The target was ureidoglycolate dehydrogenase from Paenibacillus larvae.

Target sequence: MRETFPRTKTYTIESLHQKVQNRFEQAGLSEYQAREMSEQLLYAEMRGISSHGLVRIKWVTEQLHKYPLKNVRLLLQNREAELYDADGVLGYLALNEVAEKQQRFEGQTIKFIGIRNTYPTGALSHFSEKLAAKGWIVLMSSTSPAV

Starting binder sequence: MDLEDYKVAFVIVSSSKSGKGQKKQYKIALKLKEKFEAKGKTVIILDANKSSDEELKKAQEENPDIIILSPIPN

All structures and binding outcomes described here were estimated by computation, and none was measured.

The first mutant combined D65Q, in a binder loop, with I68V, in the third strand. Predicted affinity fell sharply, and the starting design remained the running best. D65 had formed a salt bridge and a hydrogen bond with target R79, while I68 had rested against target F112. Losing the charge or trimming the hydrophobic side chain could have been responsible, but the mutant could not be placed reliably on the target.

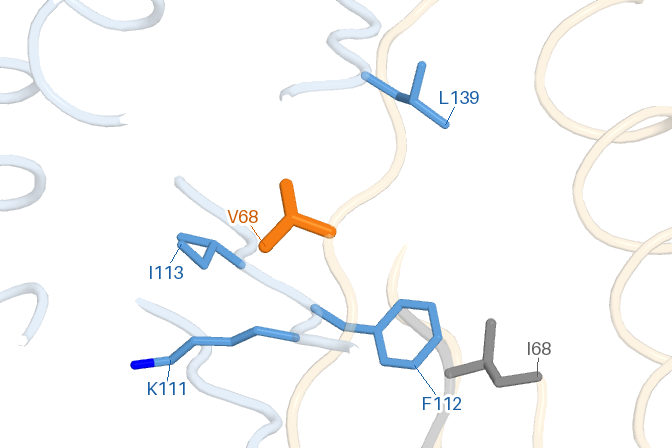
I68V laid onto the earlier design's pose near target K111, F112, I113 and L139, with the old side chain gray, the new one orange and target residues blue. Each close-up shows one of several predicted models, with close polar atoms joined by dashes; the text follows the consensus of the predictions, so the two can differ.

A9L in the first strand and L69I in the third gave a better predicted binder, which became the running best. L9 kept alanine's backbone hydrogen bonds to target I137 and L139 and reached beyond target W136 to K111, I113 and L131. I69 retained target L83 and F112, exchanging I113 for A81, E82 and G114. Both substitutions broadened the contact, so neither could be credited alone.

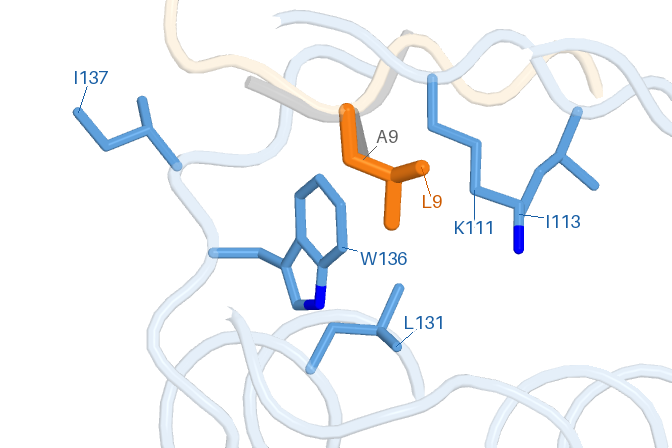
A9L beside target K111, I113, L131 and W136.

With I12Y in the first strand and A48V in a loop, the modelled interaction got stronger, and both were carried forward. Y12 preserved the backbone pairing with target I113 and I115, and its larger, aromatic side chain now lay against target S141 and T143. V48 kept a backbone hydrogen bond to target R116 and added contact with G114. Each plausibly covered surface that its predecessor had not reached.

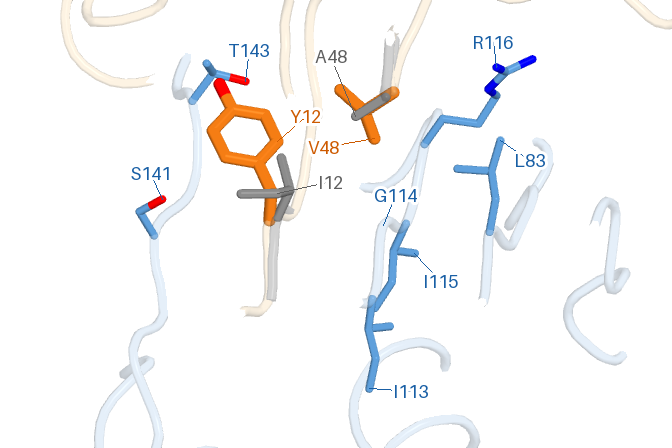
I12Y and A48V among target G114, R116, S141 and T143.

The mutant carrying N49E in that loop and Q60F in the second helix ranked far worse in the predictions and was discarded. Whereas N49 had only grazed target R116, E49 hydrogen-bonded to target T143. F60 spread across target L76, Q77, N78 and A81 but lost glutamine's hydrogen bond to the Q77 backbone. That loss may have mattered, although the contacts did not account for so large a drop.

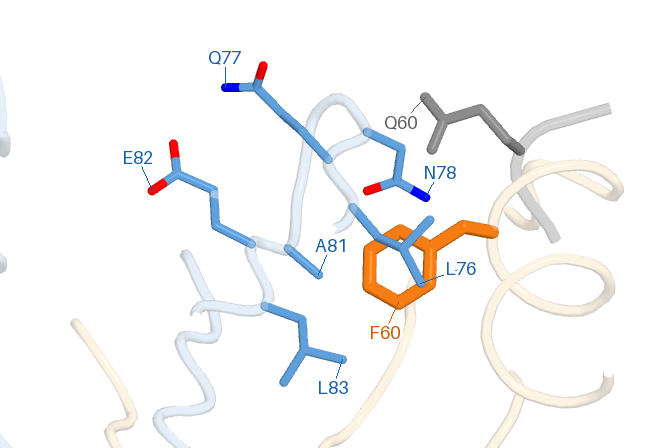
Q60F beside target L76, Q77, N78 and A81.

Predicted affinity fell with K20Q in a loop and L46F in the second strand, leaving the running best unchanged. Position 20 lost its faint contact with target T143. F46 engaged target L76 and L83, where leucine had only skimmed L76. However, binder L56 lost target L83 and binder S51 lost its hydrogen bond to target R116, suggesting that the ring displaced its neighbours.

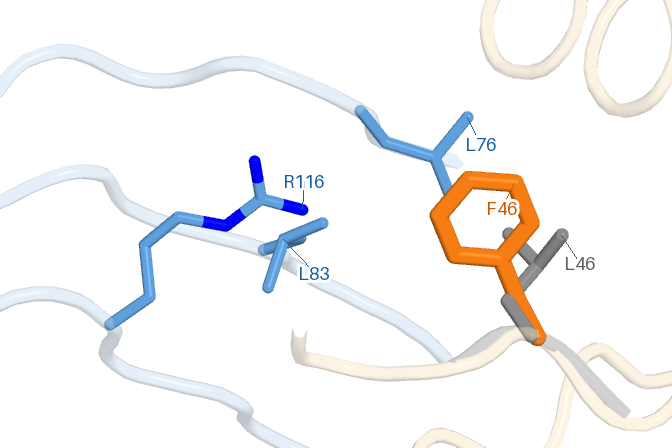
L46F near target L76, L83 and R116.

Y12L, paired with Q25V in the first helix, made a poorer predicted binder and was not kept. L12 held the backbone pairing and still touched target S141, but no longer reached T143. Position 25 was marginal to target S141 before and after, so the loss of tyrosine's reach was the likelier explanation.

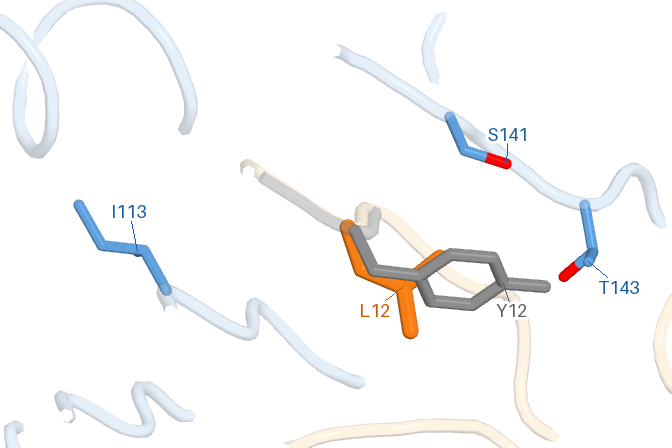
Y12L with target I113, S141 and T143.

V11I and L46V, in the first and second strands, left predicted affinity about level, and the running best stood. I11 reproduced valine's contacts with target I113 and M140 and its backbone bonds to L139 and S141. V46 sat more firmly against target L76 than leucine had. These conservative hydrophobic exchanges appeared to be tolerated together.

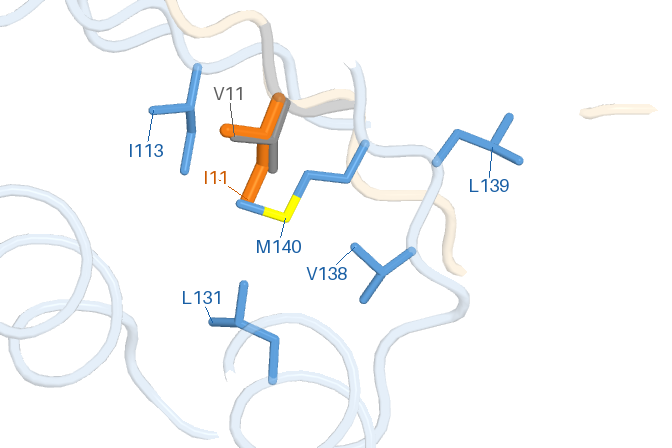
V11I among target I113, L139 and M140.

When K50R in a loop accompanied L56D in the second helix, the modelled interaction got weaker, and the pair was dropped. R50 lost lysine's slight contact with target R116. L56 had nestled among target L75, L76 and L83, whereas D56 retained only L76. A short, charged side chain probably suited this leucine patch poorly, since burying a carboxylate means stripping away its water.

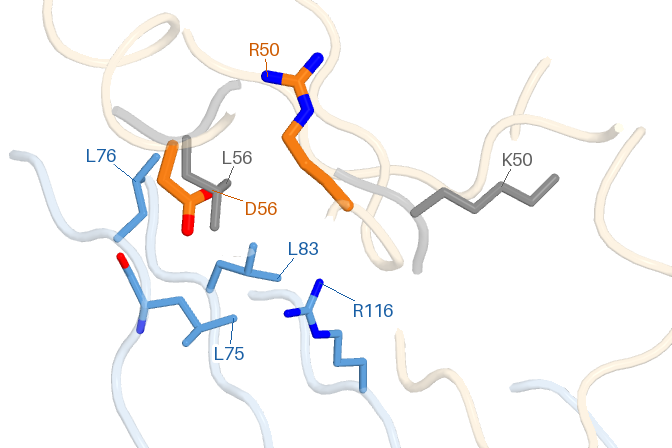
L56D and K50R near target L75, L76, L83 and R116.

Next came L9A, restoring the first strand's original alanine, together with the loop substitution N49A. Predicted affinity rose, making this mutant the running best. A9 gave up target K111, I113 and L131 but kept W136 and its backbone bonds, while A49, like asparagine, only brushed target R116. Nearby, binder V11 gained target F127, binder Y12 gained S142, and binder V13 exchanged S142 for P120. The smaller residue may have let the strand settle better, though N49A could also have contributed. Leucine's extra contacts were evidently dispensable.

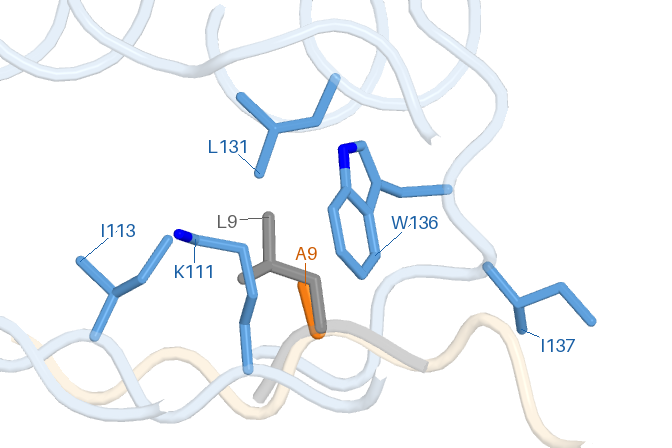
L9A beside target K111, I113, L131 and W136.

A9M with the loop substitution S51K was a poorer predicted binder and was set aside. Methionine extended beyond target W136 to Q102, K111, I113 and L131, and K51 kept serine's backbone hydrogen bond to target R116. Yet binder S14 lost its hydrogen bond to target T143. Bulk at position 9 may have shifted the strand, or lysine may have been unwelcome beside the positively charged R116.

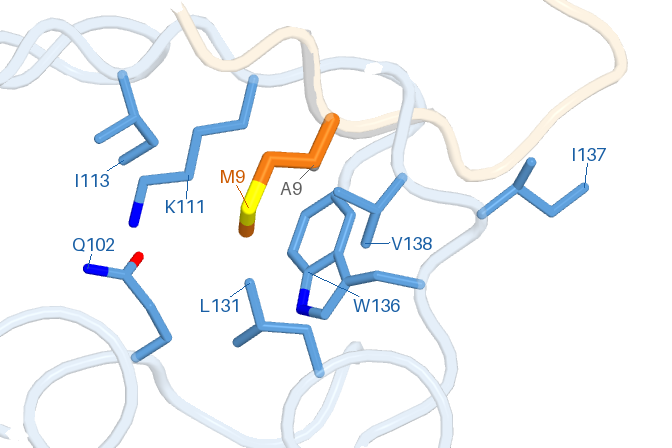
A9M among target Q102, K111, I113, L131 and W136.

The modelled interaction weakened with V13L in the first strand and I67Y in the third, so neither was retained. L13 added target S142 to valine's contacts with L95, I115 and P120, and Y67 met the same target L76, N78 and A81 as isoleucine. Meanwhile binder Y12 lost target S142, and binder S14 lost its bond to T143. The larger leucine may have crowded this stretch, though the tyrosine could not be ruled out.

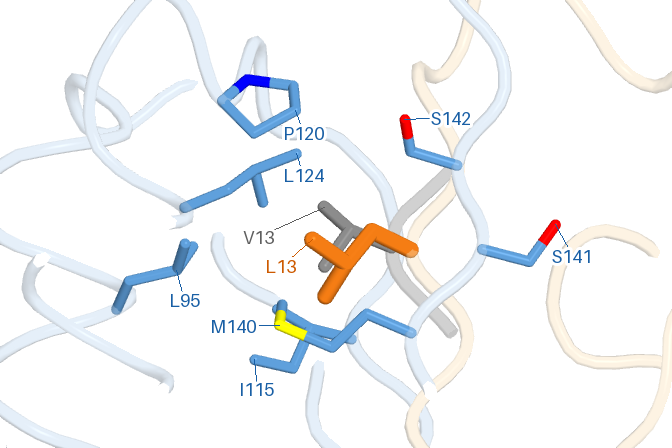
V13L near target L95, I115, P120 and S142.

S15V, in the loop after the first strand, and D47E, in the second strand, caused a steep fall in predicted affinity and were rejected. S15 had lain against target Y119, and D47 had made a backbone hydrogen bond with target R116. No dependable binding arrangement emerged for the mutant, so the cause remained unclear.

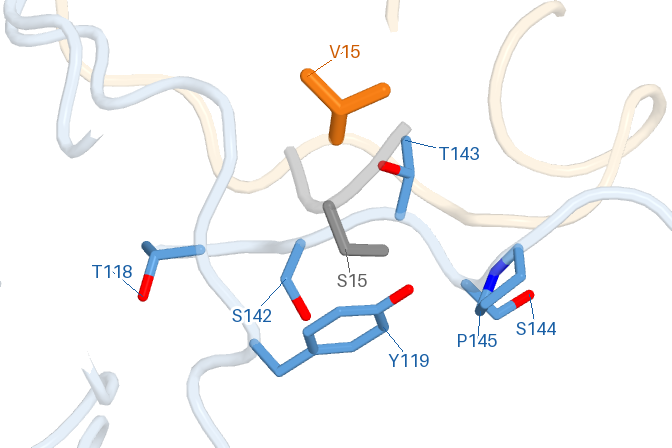
S15V laid onto the earlier design's pose near target T118, Y119 and T143.

Y6P in the opening loop, combined with V11L, ranked worse in the predictions and was not adopted. Tyrosine and proline both stayed at the fringe, near target T109. L11 added target I115 to valine's contacts with I113, F127 and M140, but binder Y12, S14 and S15 lost their links to target S142, T143 and Y119, respectively. Since isoleucine had been tolerated at position 11, shape may have mattered: valine and isoleucine branch close to the backbone and favor strands more than leucine does.

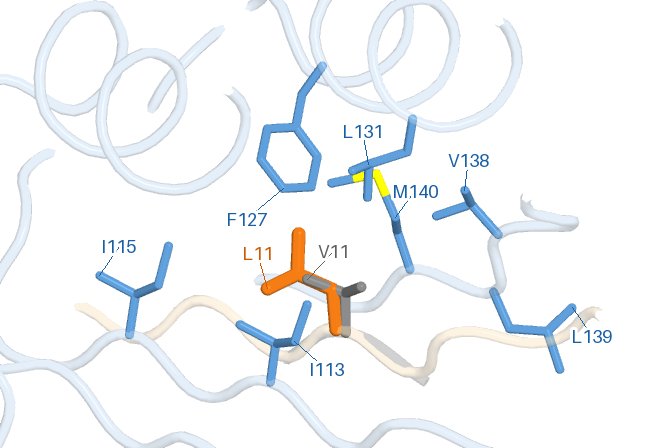
V11L among target I113, I115, F127 and M140.

For S16A in a loop and L56Y in the second helix, predicted affinity declined, and the running best stayed in place. A16 settled against target P145, which serine had only skirted. Y56 kept target L75 but lost L76 and L83. Aspartate had also lost coverage here, suggesting that leucine's size and nonpolar character matched this patch best of the three.

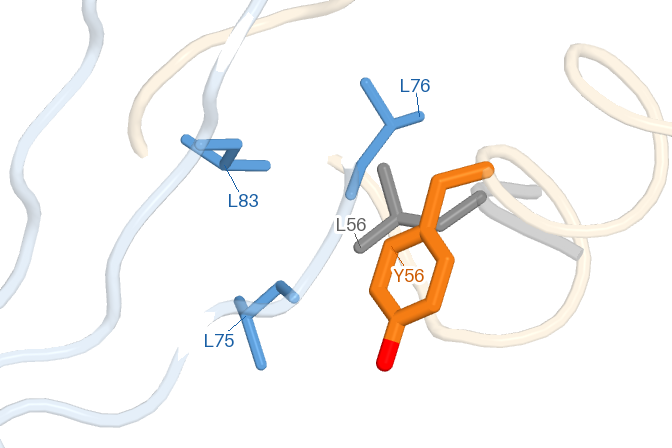
L56Y beside target L75, L76 and L83.

Introducing A9N and S15K produced a poorer predicted binder, which went no further. N9 kept the backbone pairing and touched target L131 as well as W136, while K15 still met target Y119. Binder Y12, however, lost target S142 and T143. A polar amide in hydrophobic surroundings may have been costly, as may a long, charged residue at the strand's exit.

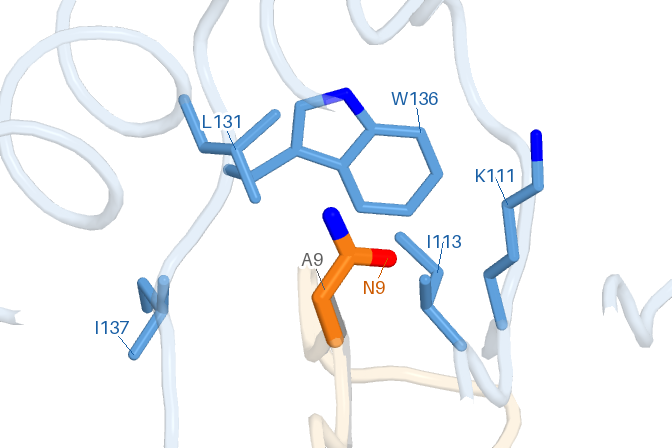
A9N near target L131, W136 and I137.

With Y12I and the loop substitution A49E, the modelled interaction got weaker, and the running best was retained. I12 kept its backbone bonds to target I113 and I115 but lost tyrosine's contacts with S141, S142 and T143. E49 hovered near target R116 and N117 without forming a salt bridge. The result echoed Y12L and pointed to the value of the ring, although glutamate at position 49 had also appeared in a weaker mutant.

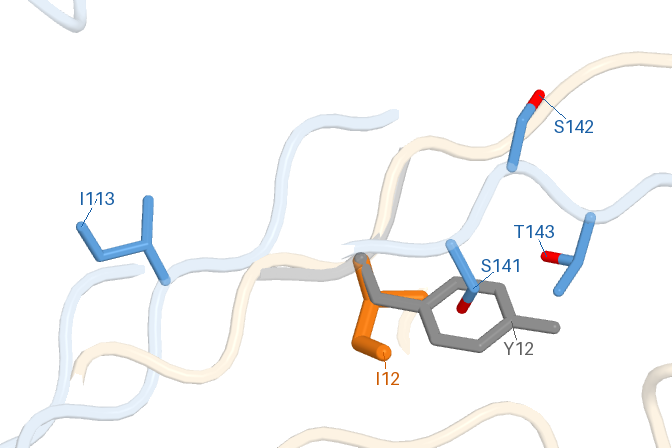
Y12I with target I113, S141, S142 and T143.

The overall best was the mutant made with L9A and N49A, which differed from the start by I12Y, A48V, N49A and L69I. It was a far better predicted binder than the starting design, with a confidently modelled interface.

Final binder sequence: MDLEDYKVAFVYVSSSKSGKGQKKQYKIALKLKEKFEAKGKTVIILDVAKSSDEELKKAQEENPDIIIISPIPN

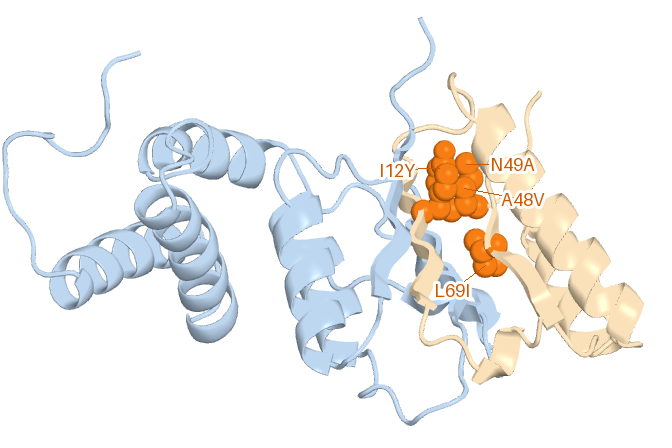
The final complex, with the target pale blue, the binder pale orange and side chains that differ from the start as orange spheres.

For this target, the predictions favored a binder whose residues 7 to 14 paired through their backbone with target K111 to T118 on one side and I137 to T143 on the other. Along that strand, the preferred designs had a small alanine at 9, valine or isoleucine at 11, tyrosine at 12 covering target S141 to T143, and valine at 13, followed by serines at 14 and 15. Around it, binder F10, L32, I68 and I69 enclosed target F112, while binder L46, L56 and I67 covered the patch around target L76. Binder D47, V48 and S51 held target R116 through backbone hydrogen bonds, and binder Q60 bonded to the backbone of target Q77.

Because substitutions came in pairs, individual preferences remained inferences. The predictions argued against bulky or polar residues at binder position 9, leucine at 11 or 13, aliphatic replacements for Y12, glutamate at 49, and charged or aromatic replacements for L56. The steepest predicted losses came with changing D65 and I68, N49 and Q60, or S15 and D47. Added contacts alone were a poor guide, and the predictions tended to favor side chains that fitted without disturbing their neighbours.